# Reading a Nanobody Interface on RaiA, One Substitution at a Time

What are we trying to hold? The target is the ribosome-associated translation inhibitor RaiA from a Lentisphaerota bacterium, possibly only one domain of it. Proteins of this family bind the small ribosomal subunit and restrain translation when cells are under stress.

The target sequence: MPVEVTVRHLNISDTLQKYAQEKSSKLIEKFPAIEFVKVVLDMDGPFYTVAVSVQGGHGATVESNHKDSDMMAAINAAFDKAEAQLRKNAQRRHEVRP

The binder is a nanobody, a single antibody domain that meets its target mainly through three loops. Here is the one we begin with.

The starting binder: QVQLQESGGGLVQAGGSLRLSCAASGNTSSLDLMGWYRQAPGKEREFVAAIRRSGTTYYADSVKGRFTISRDNAKNTVYLQMNSLKPEDTAVYYCASIDQLYWGQGTQVTVSS

Structure prediction before any mutation:
Amino acid sequence: MPVEVTVRHLNISDTLQKYAQEKSSKLIEKFPAIEFVKVVLDMDGPFYTVAVSVQGGHGATVESNHKDSDMMAAINAAFDKAEAQLRKNAQRRHEVRP
Amino acid sequence: QVQLQESGGGLVQAGGSLRLSCAASGNTSSLDLMGWYRQAPGKEREFVAAIRRSGTTYYADSVKGRFTISRDNAKNTVYLQMNSLKPEDTAVYYCASIDQLYWGQGTQVTVSS
Repeated sequence: MPVEVTVRHLNISDTLQKYAQEKSSKLIEKFPAIEFVKVVLDMDGPFYTVAVSVQGGHGATVESNHKDSDMMAAINAAFDKAEAQLRKNAQRRHEVRP
Repeated sequence: QVQLQESGGGLVQAGGSLRLSCAASGNTSSLDLMGWYRQAPGKEREFVAAIRRSGTTYYADSVKGRFTISRDNAKNTVYLQMNSLKPEDTAVYYCASIDQLYWGQGTQVTVSS
């Protein structure tokens, strides 16, 4: 399974863990070069934190994080940031190739 | 399972005070980070204050100096003392076990000018 979801310092529902897994799977569908996605769900003081780590071929990595008072919002924002970075990385490879 | 029950809400004039209580029942031994959120009509729910079992406190900037959170661990109860209330504090206040993701039903606080 190329997706790992880790929960720290929290007791979350299976629904939220499954949601994080689904977001990871959809990211892999968009970027087939992805080999592994790790998601960490944690806390910082009274806020929820989500970190997304994406590993691709040739040692390429993307990392994102977000902190929010709402867990769903934190998950969505962390994945949006990761996707944006993946798109930027793909654009840079195109610009450099020639 | 944990149940959270808020009390102490009501109508108060600007400049007044209210004290909210949140009693926790059920499997309360694992509860650590407890706190309050609020939601005004048409707005997103926002963090207000939180307190750990150890006594460490956190406050939103909008309430610092006016609100005080405290807890009685023996009674599994968290309190929010709200002083110098403003009409902008009008909202439904929710008690939460933030680290265990349990929520109360909410109590209405209305501050009139």

Residues are numbered sequentially along each chain as shown. Nothing here is measured: the structures are modelled, and every effect comes from comparing how a structure prediction model scores the interfaces of two designs.

## The site and the first contacts

Where does the binder sit? On the target, the site gathers a loop from His9 to Ile12, strand residues Met43, Phe47 and Tyr48, the turn at Gly45 and Pro46, and a stretch from Ser69 to Met72, with Leu16 nearby. Much of this surface is greasy, with polar groups and exposed backbone between.

In the starting model, the binder's Leu33, in the first loop, rests on Met43 and Pro46. Tyr58, in the second loop, covers Gly45 and Pro46, and framework Phe47 also touches Pro46. Framework Arg45 forms a salt bridge with the target's Asp70. In the third loop, Ile98 pairs with Tyr48 through a backbone hydrogen bond and contact, Asp99 and Gln100 both hydrogen-bond to Asn11, and Leu101 lies against Ile12 and Tyr48. This is our first template.

## The third loop beside Asn11

What happens if the third loop is stiffened at its center? The candidate carries D99P. Asp99 joins the target's Asn11 backbone to backbone. Which way does predicted binding move? Downward: the model expects weaker binding, and the template stays. No settled interface emerges for Pro99. Proline's backbone has less capacity for hydrogen bonding than that of other residues, so loss of the Asn11 link is a plausible cause.

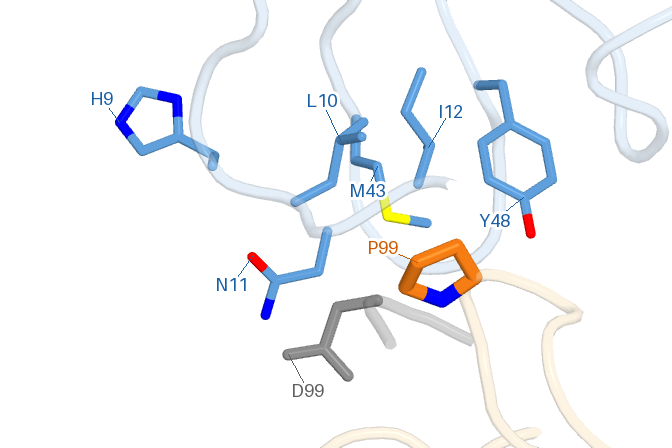
The D99P substitution near the target's His9, Leu10, Asn11, Ile12, Met43 and Tyr48, with the old side chain gray, the new one orange and the target's residues blue. Only one of the repeated predictions is pictured each time, with dashes for its possible hydrogen bonds; the text counts only contacts that most of the models share.

## The first and second loops over Pro46

Now take two substitutions together, L33D and Y58S. Leu33 lies on Met43 and Pro46, while Tyr58 covers Gly45 and Pro46. Is the pair beneficial, detrimental or neutral? Detrimental, by prediction, and the template is kept. Neither new residue finds a dependable place in the model. Both replace greasy or aromatic surface with something more polar, and Asp33 brings a charge to a nonpolar patch, which probably hurts. The pair cannot tell us how much each contributes.

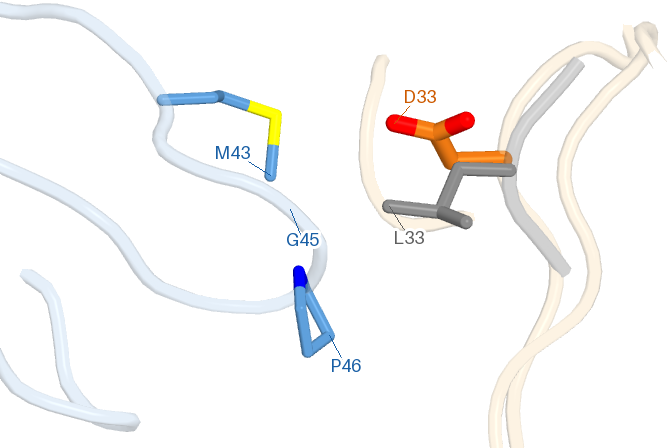
The L33D substitution laid onto the earlier design's pose, near the target's Met43, Gly45 and Pro46.

What if position 58 receives a larger aromatic ring instead? The candidate is Y58W, and the tyrosine it replaces touches Gly45 and Pro46. What is the net effect on binding? A net gain, the model predicts, so this candidate becomes the template. Trp58 keeps both of those contacts, and the binder's Ala50 and Ile98 now reach Pro46 as well. The broader ring likely suits this flat, nonpolar spot.

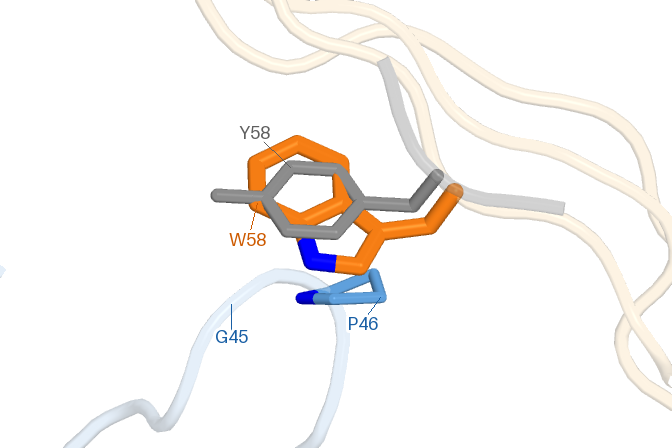
The Y58W substitution over the target's Gly45 and Pro46.

## Position 101 beside Ile12 and Tyr48

Can the second and third loops both take more bulk? This candidate combines A50V with L101Y. Ala50 touches Pro46, and Leu101 lies on Ile12 and Tyr48. We need something at least as good as the template; does it clear that bar? No, it is predicted to fall far short, and the template stands. The model offers no reliable placement for Val50 or Tyr101. Both side chains are larger than those they replace, so crowding is possible, but the contacts do not show it, nor which substitution is responsible.

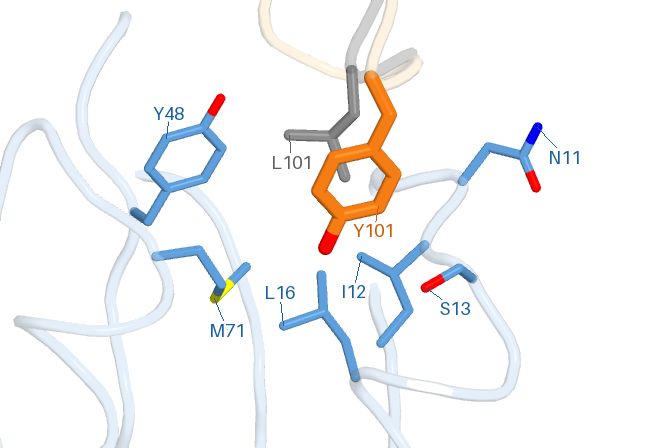
The L101Y substitution laid onto the earlier design's pose, near the target's Asn11, Ile12, Ser13, Leu16, Tyr48 and Met71.

Suppose position 101 changes alone and shrinks, through L101S. The leucine again starts against Ile12 and Tyr48. Which direction does binding take? Sharply downward, according to the prediction, so the template does not change. Ser101 has no trustworthy contacts in the model. Serine is small and polar, and it probably gives up the greasy surface that leucine offers these two neighbors.

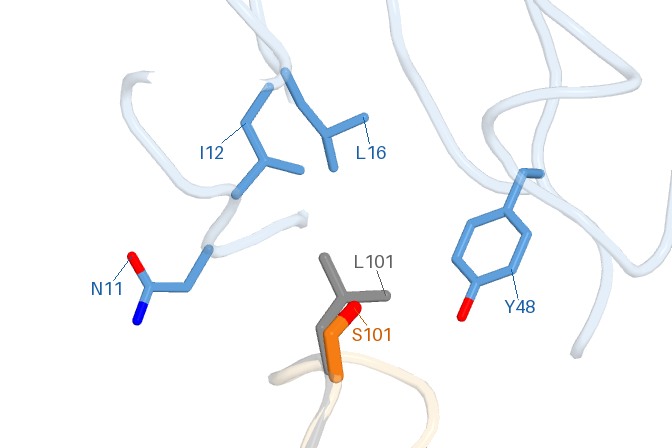
The L101S substitution laid onto the earlier design's pose, near the target's Asn11, Ile12, Leu16 and Tyr48.

## Position 33 over Met43 and Pro46

How particular is the first loop about its greasy residue? Consider L33M, which exchanges one nonpolar side chain for another where Leu33 meets Met43 and Pro46. Beneficial, detrimental or neutral? Strongly detrimental in the model's estimate, and leucine remains in the template. The predicted interface is too uncertain to assign contacts to Met33. Methionine is similarly nonpolar, so loss of greasy character is no explanation, and the contacts supply no other.

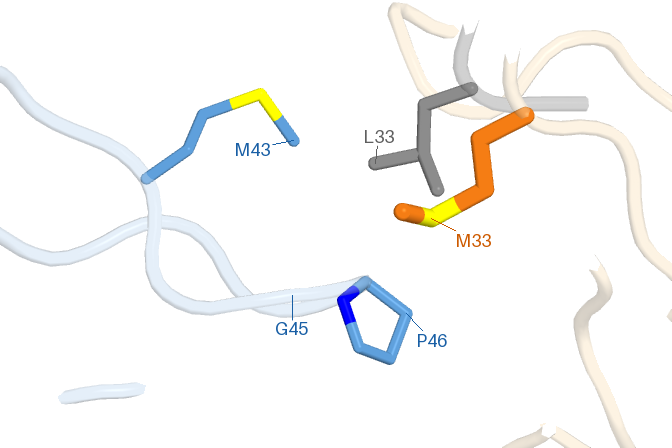
The L33M substitution near the target's Met43, Gly45 and Pro46.

And a shorter side chain at the same place? L33V trims the leucine that touches Met43 and Pro46. What is its net effect? A large net loss in predicted binding; the template carries on unchanged. Again the model commits to no position for the new residue. Valine is nonpolar but smaller, so it may fill less of the space over this patch.

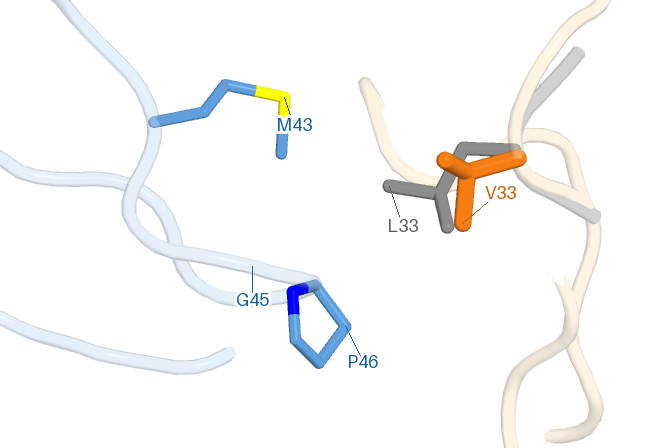
The L33V substitution laid onto the earlier design's pose, near the target's Met43, Gly45 and Pro46.

## The third loop, from 98 to 101

Does proline at 99 behave differently now that Trp58 is in place? The candidate is D99P once more, replacing the aspartate whose backbone bonds to that of Asn11. Is it at least as good as the template? No, it is predicted to fall short, and the template is retained. This time the model does show contacts. Pro99 touches Met43 and Tyr48, Leu33 adds Gly45, and Gln100 hydrogen-bonds to Tyr48 instead of Asn11. Yet the backbone link from position 99 to Asn11 is gone, as are Ile98's hydrogen bond to Tyr48 and its contact there. The new nonpolar contacts seem not to repay those losses.

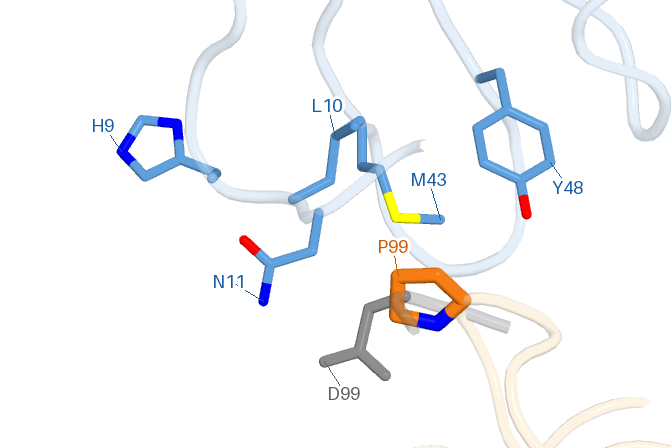
The D99P substitution in the later template, near the target's His9, Leu10, Asn11, Met43 and Tyr48.

What of a candidate with both W58F and L101E? Trp58 covers Gly45 and Pro46; Leu101 touches Ile12 and Tyr48. Which way does binding go? Steeply down, the model predicts, so neither substitution is carried forward. No firm contacts can be read for Phe58 or Glu101. Glutamate places a charge beside nonpolar Ile12, a likely handicap, while phenylalanine is a smaller aromatic than tryptophan. The two effects remain entangled.

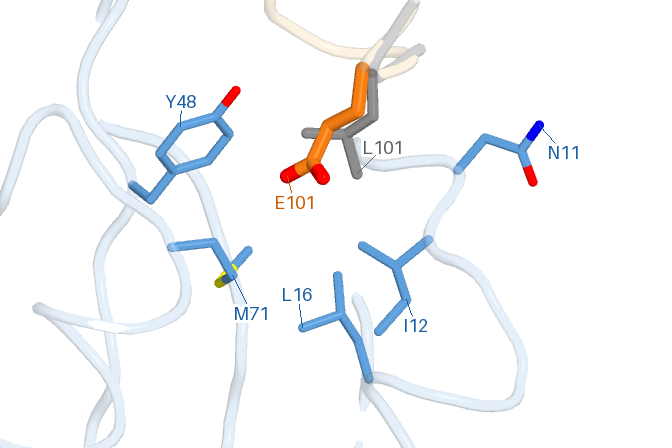
The L101E substitution laid onto the earlier design's pose, near the target's Asn11, Ile12, Leu16, Tyr48 and Met71.

Next, a neighbor: can Ile98 become methionine? Before I98M, this residue touches Pro46 and Tyr48 and makes a backbone hydrogen bond to Tyr48. Would you label the substitution beneficial, detrimental or neutral? Detrimental, on the computed ranking, and isoleucine stays in the template. Met98 keeps Pro46 and the backbone bond but loses its contact with Tyr48. Elsewhere, Ala50 leaves Pro46 and Gln100 loses its bond to Asn11, while Tyr37 gains a hydrogen bond to the backbone of Ser69 and Leu101 reaches Met71. Methionine is more flexible than isoleucine, which may make it a poorer partner for Tyr48.

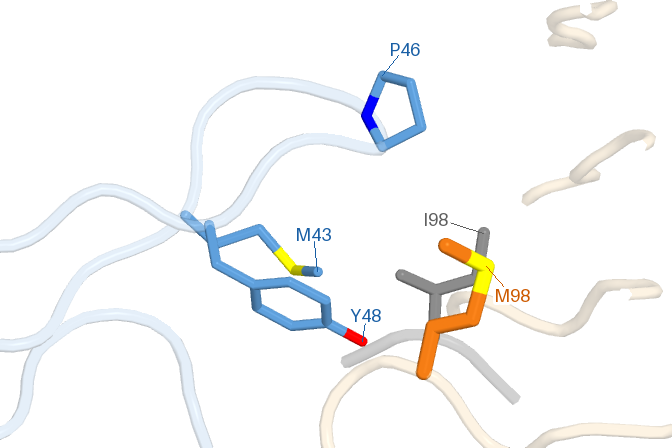
The I98M substitution near the target's Met43, Pro46 and Tyr48.

Return to position 99 and ask about a small, uncharged polar residue. D99T replaces the aspartate that pairs with Asn11 through its backbone. What is the net effect? A heavy net loss in predicted binding, leaving the template as it is. The model finds no stable arrangement for Thr99. Removing the charge is evidently not enough by itself here, and the contacts do not say why.

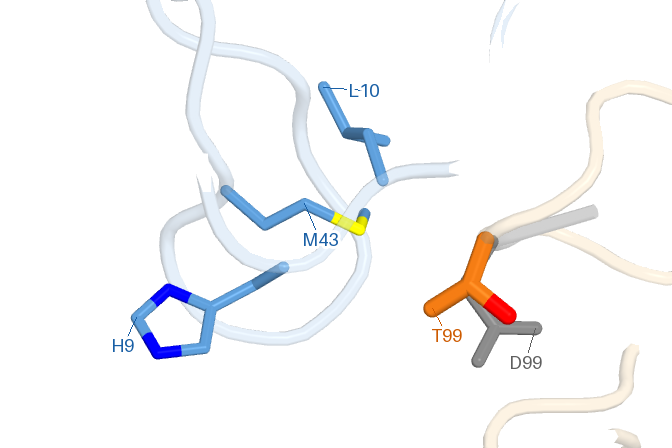
The D99T substitution near the target's His9, Leu10 and Met43.

Would an aromatic ring do better there? D99Y tests one in place of the same Asn11-bonded aspartate. Does this candidate at least match the template? No, the prediction puts it far below, and Asp99 is kept. Tyr99 has no dependable contacts in the model. Its bulk may be hard to fit between the target's loop and strand, though that is only an inference.

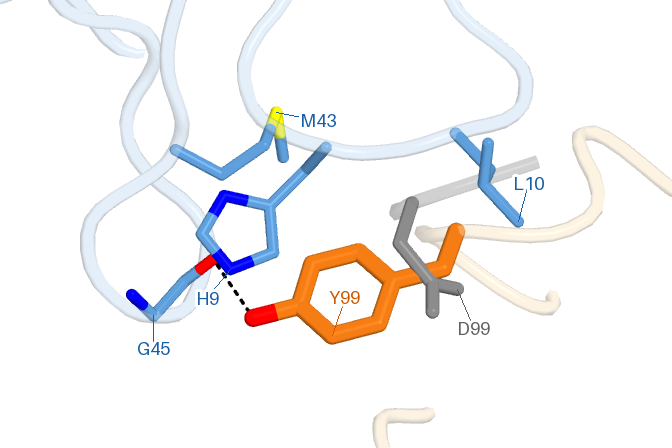
The D99Y substitution near the target's His9, Leu10, Met43 and Gly45.

And a longer side chain that is polar but uncharged? D99Q starts from the same backbone bond to Asn11. Which direction now? Upward, and by a large margin in the model, so Gln99 enters the template. It keeps the backbone bond to Asn11, adds a side-chain hydrogen bond to the backbone of His9, and touches Met43. Gln100 loses its own bond to Asn11, and Leu101 trades Ile12 for Met71 while staying on Tyr48. Gln99's length and neutral polarity plausibly let it serve both the exposed backbone and the greasy neighbor.

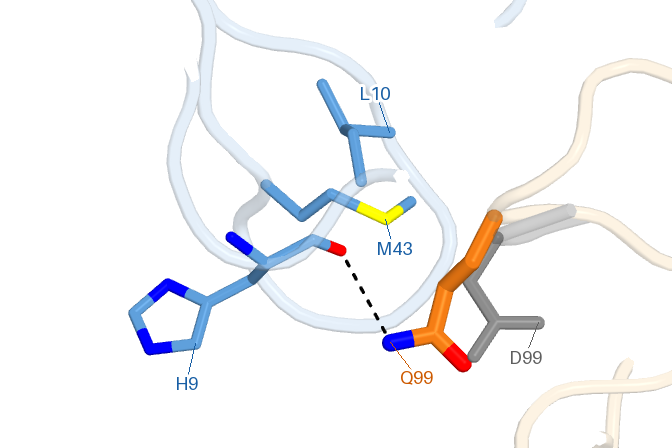
The D99Q substitution near the target's His9, Leu10 and Met43.

If Gln99 already touches Met43, could a large aromatic do more? Q99W puts at stake the side-chain bond to His9's backbone, the backbone bond to Asn11 and the Met43 contact. Beneficial, detrimental or neutral? Severely detrimental, the model predicts; glutamine stays in the template. Trp99 settles into no clear set of contacts. Tryptophan is much bulkier and cannot replace glutamine's amide, so both size and lost polarity may matter.

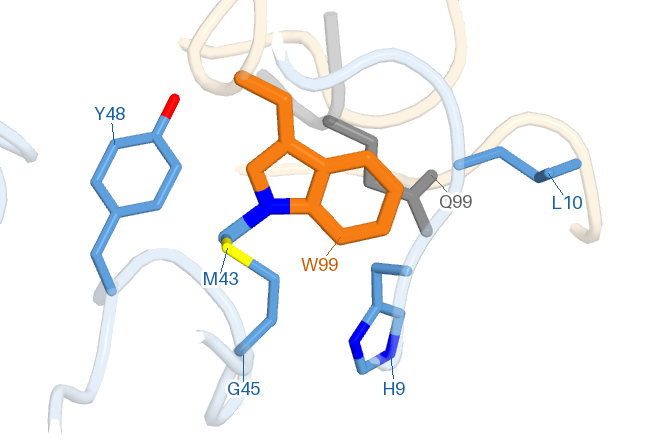
The Q99W substitution near the target's His9, Leu10, Met43, Gly45 and Tyr48.

## The first loop and the far end of the third

Can position 33 accept leucine's closest relative? L33I changes only the shape of a side chain that rests on Met43 and Pro46. What is the net effect on binding? A net loss, by prediction, and the template keeps Leu33. Ile33 still touches Pro46 but no longer Met43. Leu101 regains Ile12, while Gln99 loses its hydrogen bond to the backbone of His9. The two residues are equal in size and greasiness, so their different branching is the likelier cause.

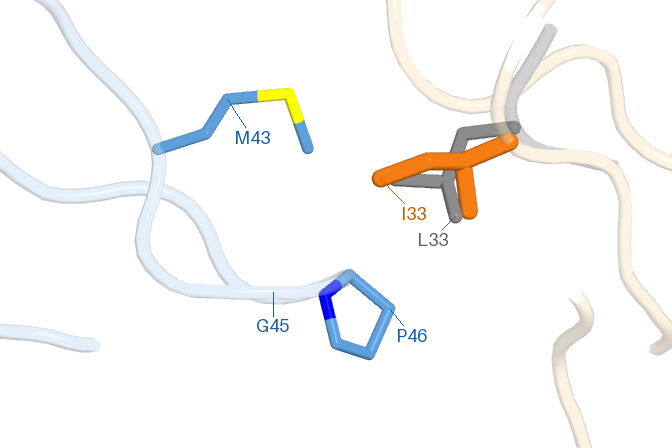
The L33I substitution near the target's Met43, Gly45 and Pro46.

What if aromatic residues arrive at both ends of the site? This candidate joins S30W to L101Y. Ser30 has no steady contact with the target, and Leu101 lies on Tyr48 and Met71. Does the pair clear the template's bar? Yes, and it is predicted to surpass it, so both substitutions are carried forward. Trp30 now covers Leu10 and Asn11. Tyr101 keeps Tyr48 and Met71, adds Leu16 and Asp70, and hydrogen-bonds to Asp70. Tyrosine joins a ring to a polar hydroxyl, which suits such mixed surroundings, but the gain belongs to the pair and cannot be divided.

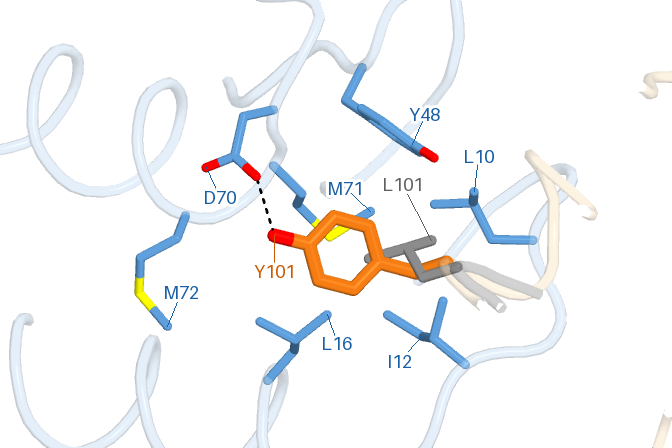
The L101Y substitution near the target's Leu10, Ile12, Leu16, Tyr48, Asp70, Met71 and Met72.

## The assembled interface

Which design ends up on top? It is this last candidate, which carries S30W, Y58W, D99Q and L101Y relative to the start. The model ranks it far above the starting binder and is confident about its interface, though whether it really binds is unknown.

The best design: QVQLQESGGGLVQAGGSLRLSCAASGNTSWLDLMGWYRQAPGKEREFVAAIRRSGTTWYADSVKGRFTISRDNAKNTVYLQMNSLKPEDTAVYYCASIQQYYWGQGTQVTVSS

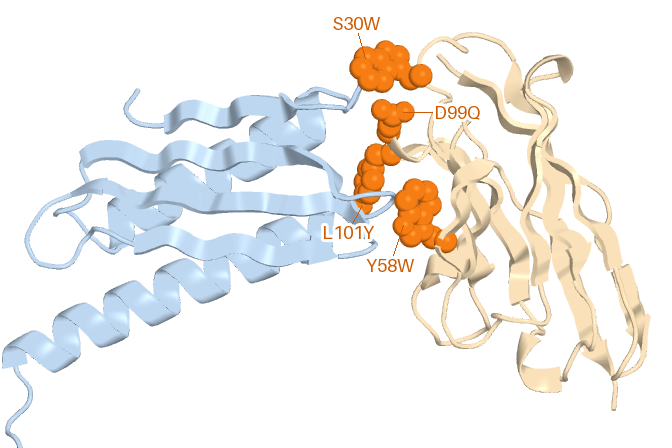
The whole final complex, with the target in pale blue, the binder in pale orange and the side chains that differ from the start as orange spheres.

## What this target wants from a binder

What should we take away? The predictions favor a nonpolar base over Met43, Gly45 and Pro46. At position 33 that means leucine: methionine, valine and isoleucine all rank lower alone, and aspartate does so in a pair. At position 58 they favor a broad aromatic, with tryptophan ahead of tyrosine; serine and phenylalanine appear only in losing pairs. Ala50 touches Pro46 in the final model, but valine there is never tested alone. Ile98 is preferred to methionine, the only alternative tried.

Position 99 calls for a side chain that is long, polar and uncharged. Glutamine serves the backbone of His9 and Asn11 while touching Met43. Proline, threonine and the large aromatics tyrosine and tryptophan are best avoided here.

Position 101 depends on its surroundings. Serine alone ranks far lower, and glutamate falls in a pair. Tyrosine loses alongside Val50 but wins alongside Trp30, after Gln99 is in place, so its value is not settled in isolation. In the final model it reaches Leu16, Tyr48, Asp70 and Met71. Trp30 offers an aromatic surface to Leu10 and Asn11, with the same caution about shared credit.

Overall, the predictions favor well-fitted greasy and aromatic side chains over the nonpolar patch, and neutral polar groups where the target exposes backbone. They also warn that similar chemistry is no guarantee: at position 33, even leucine's nearest relatives fall behind.